Side-chain replacements in a nanobody against a nucleoid-associated protein

The target is the bacterial nucleoid-associated protein CL565_05015.

Target sequence: MNMQGLMKKAQEMQKKMEQLQEELGDVEVTGTSGGGMVTVVMTCKGMTKSLKVAPELVSGDDKEMMEDLVVAAMNDARTKADAKMSEETQKAMQNMGIPPGALGGGLPF

Starting nanobody, numbered sequentially along its chain: QVQLVESGGGSVQAGGSLRLSCAASGYLDSNYAMAWFRQAPGKGDERVAVIDLGDGRTNYADSVKGRFTISQDNAKNTVYLQMNSLKPEDTALYYCASIRKVYGYLIPRNWGQGTQVTVSS

This is the structural model for those sequences.
């Protein structure tokens, strides 16, 4: 592939990634911990929308356990948001005929 | 926008060595890789070497394995290409590119103007 074709494909890829980020900005995922005692709703761009903590955690004696479960639920939500973005990115690039890249492998150029 | 400037090209006899530099005008974080390409007259572009700025992993074209080494200096936002045991077929315009890593895909972002390497017999 020559340089002109590589630049066009690179511009298309970048434009598509910007579009996906805009489209997925409002898509929500839910992270949980403690068997559902803590629930976090987060957008795929990483905006936290809500946090719910079970009453027994709030009224209990173990603040550190509550804090740990909140962190776990937030990390779970983040993992799910990243997974959703990765899946949508894979679909978009496949539709453009672009294979996944590894540093040892195929850049589309 | 980050600009890339290559330097270190020149003329050398076969068997000689050169070190190319690619300086970035701004910070390129761990989500980037840097690659060296070369363009010889009448040939398409060849990706010569790549380095992941996050973990330092590298990859080389078969034509240069064992002879060329890519490396980074994060403090200077600079990537190097050490070229040893040069051959006349290494004669080309060498240029660097920044590549953003996005969810398992490599998206080229910026290219430099290039630096000429000429290897004479």
């Amino acid at each position: 592939m020559n340089m002109q074709g590589l630049m066009k494909k690179a511009q298309e890829m970048q434009k598509k990634m910007e579009q996906l980020q805009e489209e997925l900005g409002d898509v929500e995922v839910t992270g949980t911990s403690g068997g559902g005692m803590v629930t976090v709703v987060m957008t795929c761009k990483g905006m936290t929308k809500s946090l719910k903590v079970a009453p027994e955690l709030v009224s209990g004696d173990d603040k550190e356990m509550m804090e740990d479960l909140v962190v776990a639920a937030m990390n779970d939500a983040r993992t799910k948001a990243d997974a959703k973005m990765s899946e949508e990115t894979q679909k978009a690039m496949q539709n453009m005929g672009i294979p996944p890249g590894a540093l040892g492998g195929g850049l589309p150029f | 926008q980050v600009q890339l400037v290559e330097s270190g090209g020149g003329s050398v006899q076969a068997g000689g060595s050169l070190r190319l530099s690619c300086a970035a005008s701004g910070y390129l974080d761990s989500n980037y890789a840097m690659a060296w390409f070369r363009q010889a007259p009448g040939k398409g572009d060849e990706r010569v070497a790549v380095i992941d700025l996050g973990d330092g992993r590298t990859n080389y074209a078969d034509s240069v394995k064992g002879r060329f080494t890519i490396s980074q200096d994060n403090a200077k936002n600079t990537v190097y290409l050490q070229m040893n045991s040069l051959k006349p077929e290494d004669t080309a315009l060498y240029y660097c590119a920044s590549i953003r890593k996005v969810y398992g895909y490599l998206i080229p972002r910026n290219w430099g103007q290039g630096t000429q390497v000429t290897v004479s017999s």

Every structure and binding outcome here is a computed prediction, and nothing was measured.

The starting nanobody is the initial reference. The first design changes arginine 100 to lysine, valine 102 to phenylalanine and arginine 109 to leucine, all in CDR3. Arg100 has no stable contact, Val102 touches target Met17, and Arg109 touches target Gln14. All told, this variant is predicted to bind far more strongly, and it becomes the reference with all three replacements. Phe102 reaches target Met17, Gln21 and Thr89, while Leu109 adds a backbone hydrogen bond to target Gln14. The ring plausibly fills space between target helices, though this design alone cannot assign credit.

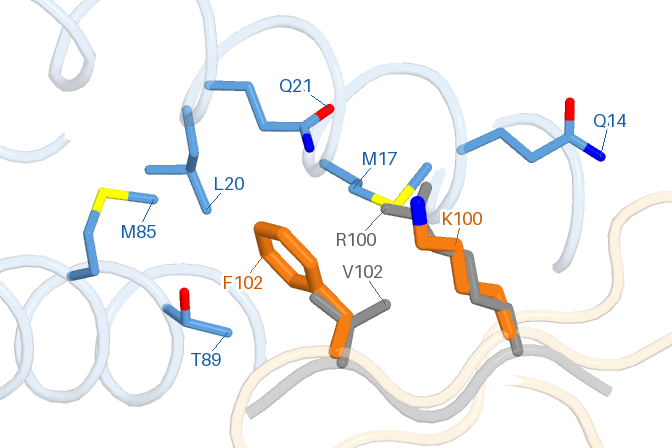
Valine 102 to phenylalanine and arginine 100 to lysine near target Met17, Gln21 and Thr89, with old side chains gray, new ones orange and target residues blue. Here and below, any dashes link polar atoms that lie close in one sampled model; the text follows the consensus of the predictions, so the two can differ.

The next design returns phenylalanine 102 to valine, removing the ring that meets target Met17, Gln21 and Thr89. Note that this is expected to weaken the complex greatly. No reliable binding arrangement emerges, so Lys100 and Leu109 apparently cannot sustain the gain without Phe102, which stays.

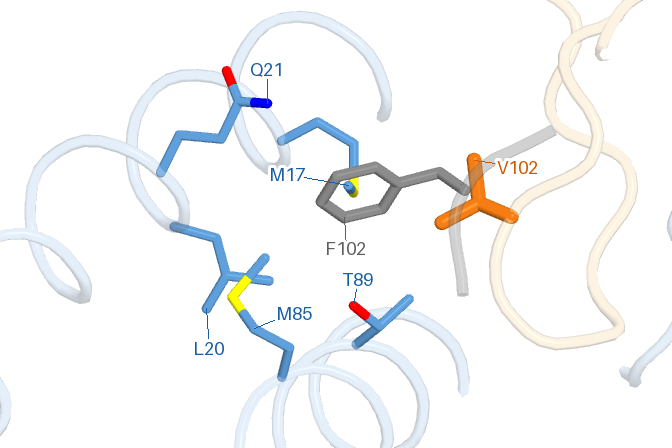
Phenylalanine 102 to valine beside target Met17, Leu20 and Met85.

Changing phenylalanine 102 to isoleucine offers the same target residues a branched chain slightly larger than valine. Introducing it is predicted to lower binding sharply. The nanobody cannot be placed with confidence, suggesting that hydrophobicity alone is insufficient here.

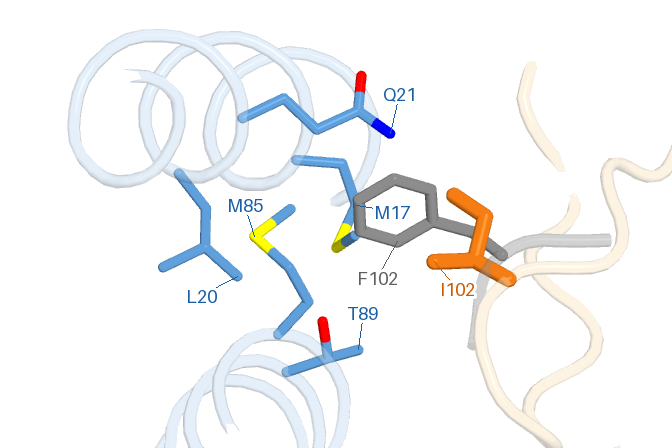
Phenylalanine 102 to isoleucine beside target Met17, Gln21 and Thr89.

Another design combines isoleucine 99 to histidine, phenylalanine 102 to leucine and leucine 109 to glutamine. In the reference, Ile99 touches target Phe109, Phe102 lies between the helices, and Leu109 holds target Gln14. With these replacements, predicted binding suffers badly. His99 finds no lasting partner, Leu102 keeps only target Met17, and Gln109 merely grazes target Gln14. Any of these losses could contribute.

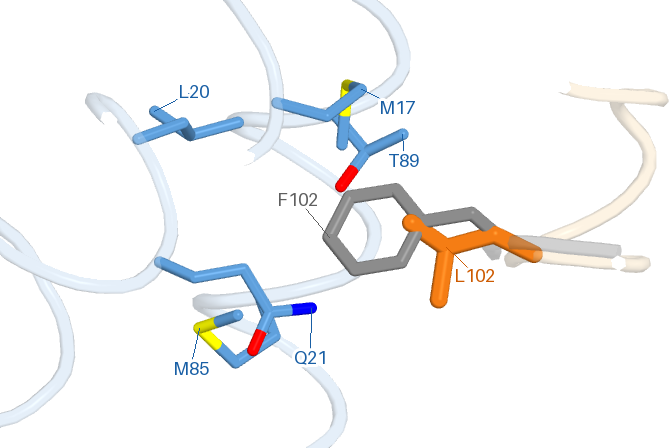
Phenylalanine 102 to leucine near target Met17, Leu20 and Gln21.

Consider tyrosine 103 to methionine, isoleucine 107 to valine and proline 108 to glycine. Tyr103 rests on target Met85, Ser86 and Thr89, Ile107 on target Met13, Gln14 and Met17, and Pro108 on target Ala10 and Met13, with a backbone hydrogen bond to Gln14. Relative to the reference, predicted affinity is much lower. No dependable complex is modelled. Smaller side chains and a looser loop may both be responsible.

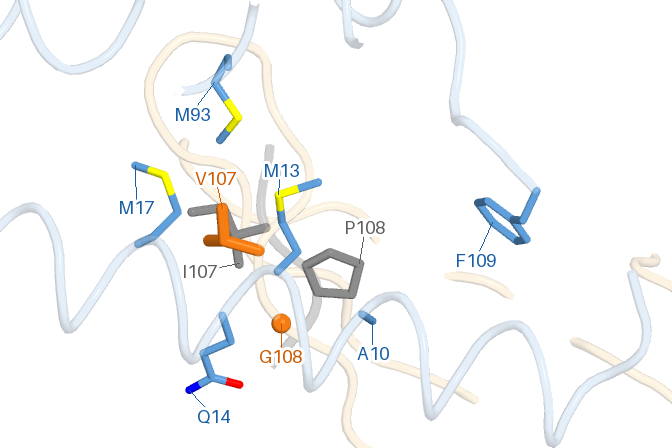
Isoleucine 107 to valine and proline 108 to glycine near target Ala10, Met13 and Gln14.

Changing phenylalanine 102 to alanine leaves only a methyl group facing target Met17, Gln21 and Thr89. All told, this variant is predicted to bind far more weakly. Its placement is uncertain, probably because alanine leaves the ring's space empty.

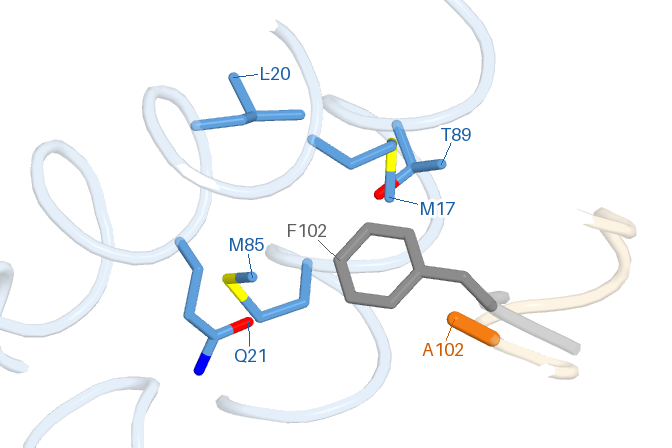
Phenylalanine 102 to alanine amid target Met17, Leu20 and Thr89.

The next replacement is glycine 104 to histidine, where the CDR3 backbone hydrogen-bonds to the backbone of target Gly101. It is expected to weaken the complex. His104 only brushes target Ser86, Gly101 and Ala102, and both that bond and the one from binder Leu109 to target Gln14 disappear. A side chain may obstruct the close approach that glycine allows.

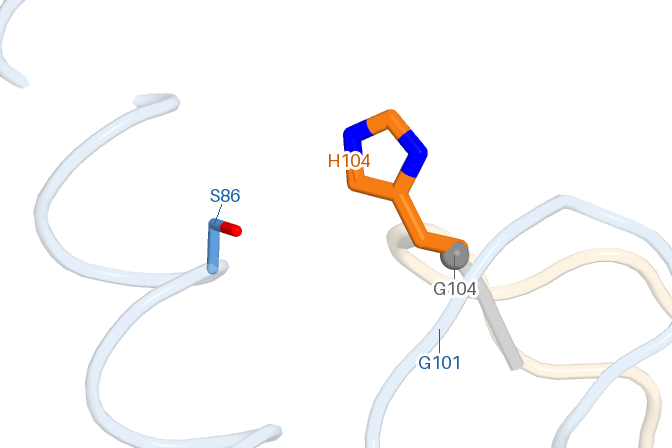
Glycine 104 to histidine near target Ser86 and Gly101.

One design joins isoleucine 99 to valine, phenylalanine 102 to asparagine and tyrosine 103 to tryptophan. Ile99 touches target Phe109, while the two rings share target Thr89 and its surroundings. Introducing these is predicted to lower binding greatly. No trustworthy arrangement results. Polar asparagine seems ill suited to a methionine-rich site, but its effect cannot be separated from the others.

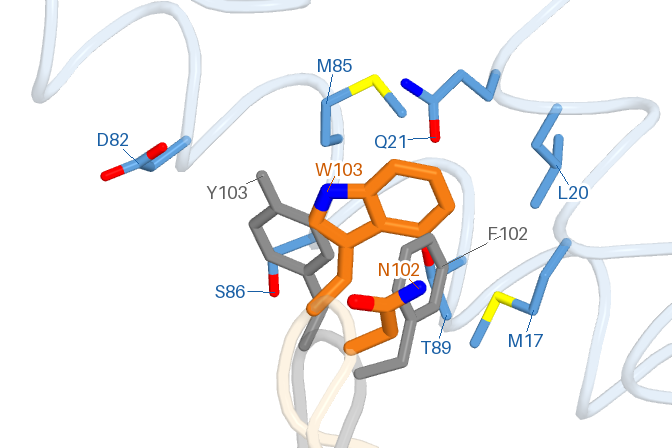
Tyrosine 103 to tryptophan and phenylalanine 102 to asparagine near target Met17, Met85 and Thr89.

Tyrosine 103 to tryptophan is then made alone, enlarging the ring against target Met85, Ser86 and Thr89. On this replacement, predicted binding suffers heavily. The complex is again unresolved, even with Phe102 present. Aromatic character is apparently not enough, and tyrosine's shape or hydroxyl may matter.

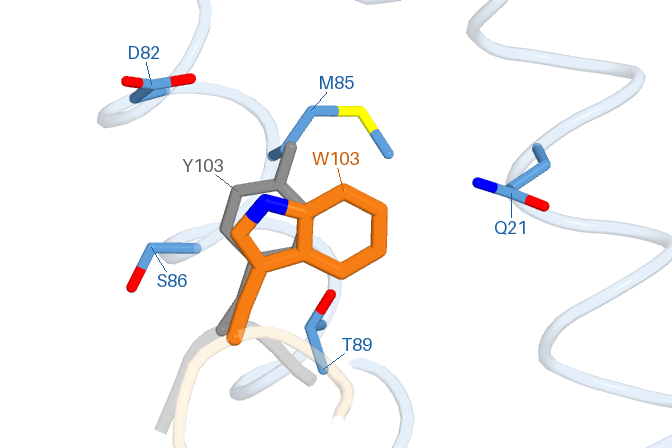
Tyrosine 103 to tryptophan beside target Met85, Ser86 and Thr89.

Consider valine 50 to isoleucine in CDR2, with tyrosine 105 to histidine and isoleucine 107 to valine. Val50 touches target Leu107, and binder Ile107 meets target Met13, Gln14 and Met17. Tyr105 spans target Thr89, Gln90, Met93 and the loop from Ile98 to Pro100. Predicted affinity falls below the reference, and the nanobody shifts. Ile50 adds target Phe109. His105 hydrogen-bonds to target Ser86 but releases the loop, and Val107 loses target Gln14. The new polar contacts may not repay the lost packing.

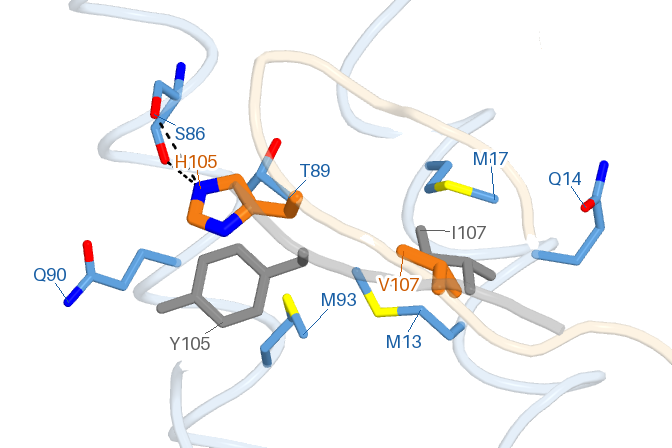
Tyrosine 105 to histidine and isoleucine 107 to valine near target Met13, Ser86 and Met93.

The following design changes lysine 100 to tryptophan, phenylalanine 102 to methionine and tyrosine 103 to leucine. Lys100 skims target Met17 and Gln21, while the rings sit against the target helices. All told, the variant is predicted to bind far more weakly. It has no convincing placement, perhaps because nonaromatic chains cannot reproduce the rings' flat surfaces, although Trp100 could also interfere.

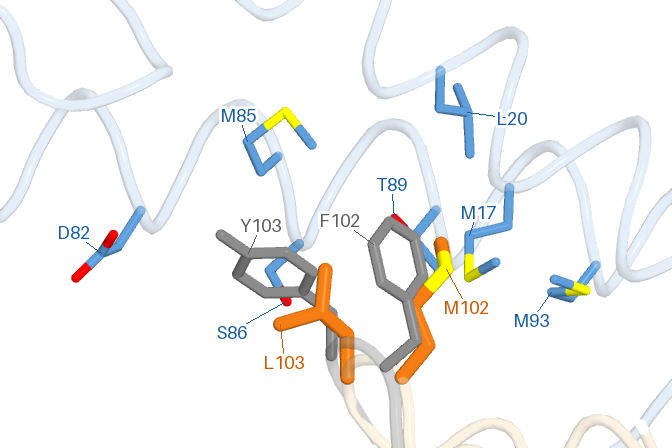
Phenylalanine 102 to methionine and tyrosine 103 to leucine, overlaid on the reference pose near target Met17, Met85 and Thr89.

Changing phenylalanine 102 to arginine brings a charge to the site by target Met17, Gln21 and Thr89. Note that this is expected to weaken the complex severely. No arrangement can be trusted, and burying a charge among largely nonpolar neighbors is a likely cost.

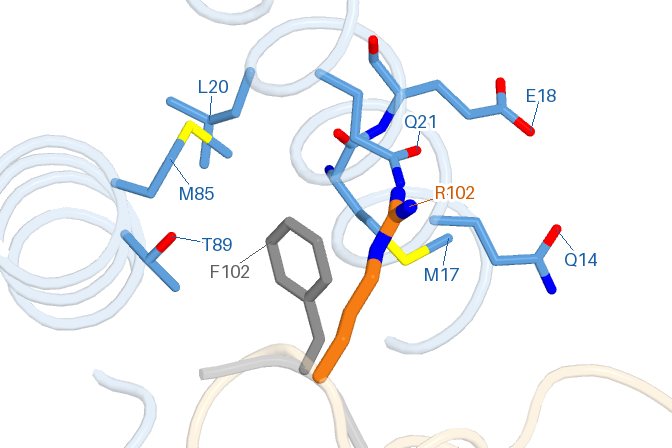
Phenylalanine 102 to arginine, overlaid on the reference pose near target Met17, Glu18 and Leu20.

Next come aspartate 52 to serine and asparagine 59 to serine in CDR2, with glycine 104 to arginine. Asp52 touches target Leu103, Asn59 has no regular partner, and Gly104 bonds to target Gly101. Introducing them is predicted to lower binding. Neither serine holds the target, and Arg104 loses the backbone bond. This echoes histidine at 104, though the lost Asp52 contact may also count.

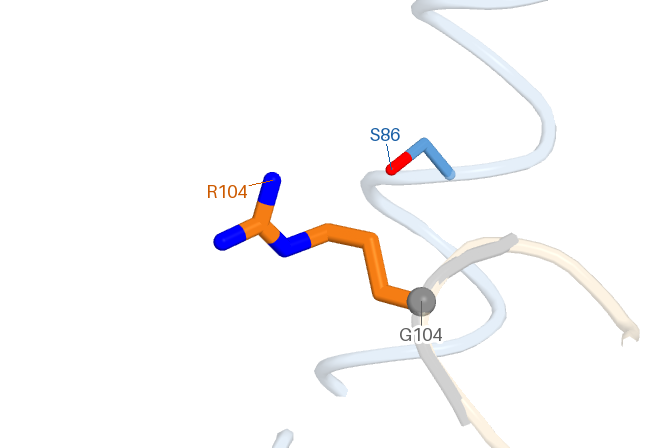
Glycine 104 to arginine beside target Ser86.

Another design makes phenylalanine 102 to methionine, tyrosine 103 to proline and proline 108 to leucine. The old residues contact the target around Met17, Met85 and Ala10, respectively. With this combination, predicted binding suffers greatly. The model settles on no credible complex. Both rings are gone, and relocating a proline probably reshapes CDR3.

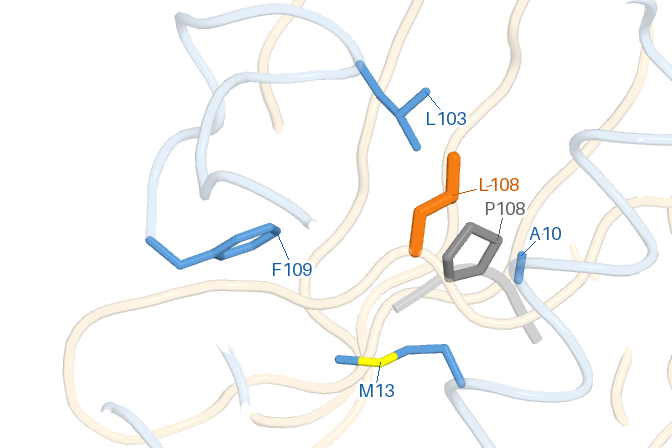
Proline 108 to leucine near target Ala10, Met13 and Phe109.

Consider valine 50 to glutamine, arginine 57 to leucine and isoleucine 99 to leucine. Val50 touches target Leu107, Arg57 in CDR2 brushes target Leu103, and Ile99 meets target Phe109. Predicted affinity is raised, and all three pass into the new reference. Gln50 only grazes target Leu103, and neither leucine holds a stable contact. Elsewhere, binder Lys100 settles onto target Met17 and Phe102 gains target Leu20, but binder Leu109 loses its hydrogen bond and Tyr105 loses target Pro99. These contacts do not clearly explain the gain.

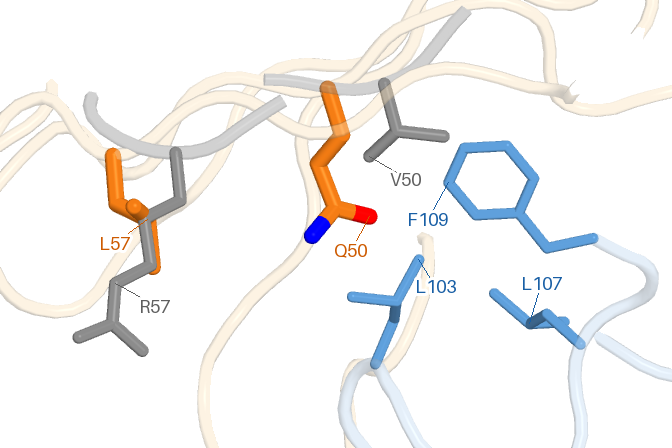
Valine 50 to glutamine and arginine 57 to leucine near target Leu103, Leu107 and Phe109.

Changing phenylalanine 102 to tyrosine adds a hydroxyl to a ring now surrounded by target Met17, Leu20, Gln21, Met85 and Thr89. All told, this variant is predicted to bind far more weakly. The nanobody moves, and Tyr102 retains only target Met17. The site seems to lack room or a partner for the hydroxyl.

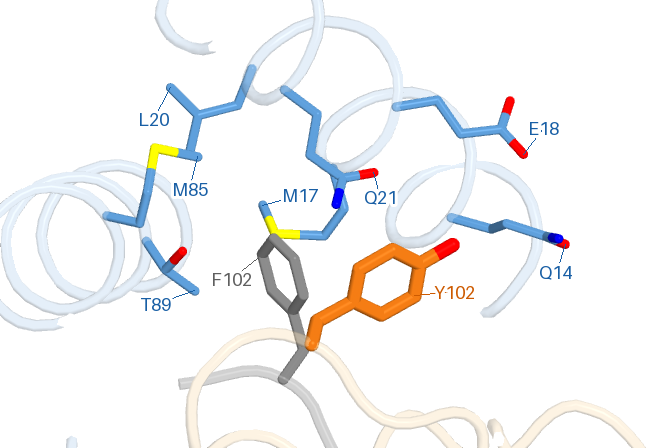
Phenylalanine 102 to tyrosine amid target Met17, Leu20, Met85 and Thr89.

The next replacement is glutamine 50 to isoleucine, at a residue in faint contact with target Leu103. It is expected to strengthen the complex, and the design becomes the reference. Ile50 sits firmly against target Leu103, whose backbone gains a hydrogen bond from binder Arg47. Binder Leu99 reaches target Phe109, though some contacts elsewhere lapse. A nonpolar chain probably suits this hydrophobic tail, so the earlier loss involving Ile50 may have come from its companion replacements.

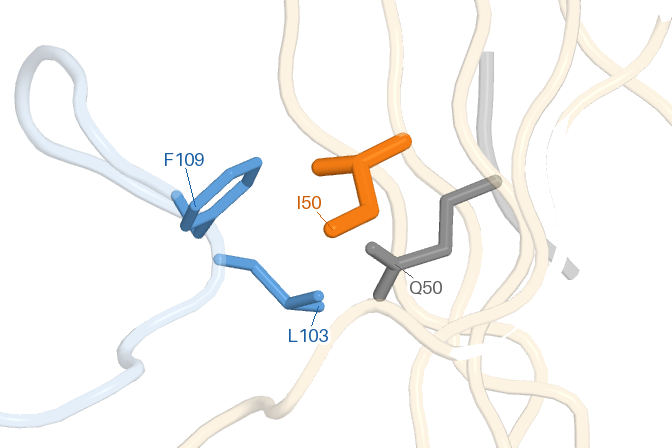
Glutamine 50 to isoleucine near target Leu103 and Phe109.

A further design changes leucine 57 to isoleucine, isoleucine 107 to tyrosine and proline 108 to asparagine. Leu57 skims target Leu103, Ile107 lies on target Met13, Gln14 and Met17, and Pro108 touches target Ala10 and Phe109. Introducing these is predicted to lower binding steeply. No reliable complex appears. Crowding at 107 and lost rigidity at 108 are possible causes.

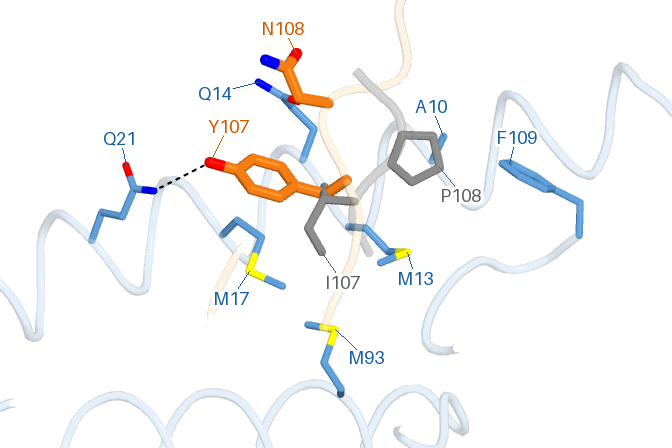
Isoleucine 107 to tyrosine and proline 108 to asparagine near target Ala10, Met13 and Met17.

The best design overall is the reference carrying Ile50, Leu57, Leu99, Lys100, Phe102 and Leu109. It is predicted to bind far better than the start, with a confidently modelled interface.

Final sequence: QVQLVESGGGSVQAGGSLRLSCAASGYLDSNYAMAWFRQAPGKGDERVAIIDLGDGLTNYADSVKGRFTISQDNAKNTVYLQMNSLKPEDTALYYCASLKKFYGYLIPLNWGQGTQVTVSS

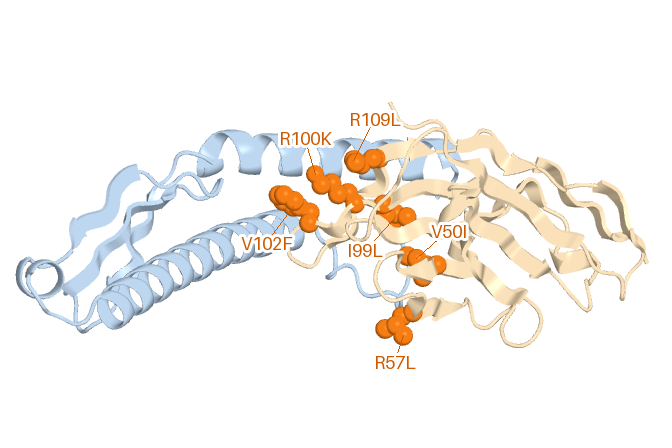
The whole final complex, with the target pale blue, the binder pale orange and side chains that differ from the start as orange spheres.

For this target, the predictions favor a closely fitted, largely hydrophobic CDR3. The clearest preference is phenylalanine at binder position 102, among target Met17, Leu20, Gln21, Met85 and Thr89. Tyrosine at 103 lines the helix around target Met85, and glycine at 104 permits the backbone bond to target Gly101. Tyr105, Ile107 and Pro108 of the binder also look worth keeping, though they were changed only in combinations.

Outside CDR3, the predictions favor isoleucine over glutamine at 50, against target Leu103. In the binder's framework, Arg47 hydrogen-bonds to the backbone of the target's tail, while Phe37, Asp45, Tyr95 and Trp111 hold its N-terminal region, although none of these was varied. The predictions argue against smaller, charged or hydroxyl-bearing residues at 102, tryptophan at 103, bulky side chains at 104, and giving up broad nonpolar contact for new hydrogen bonds.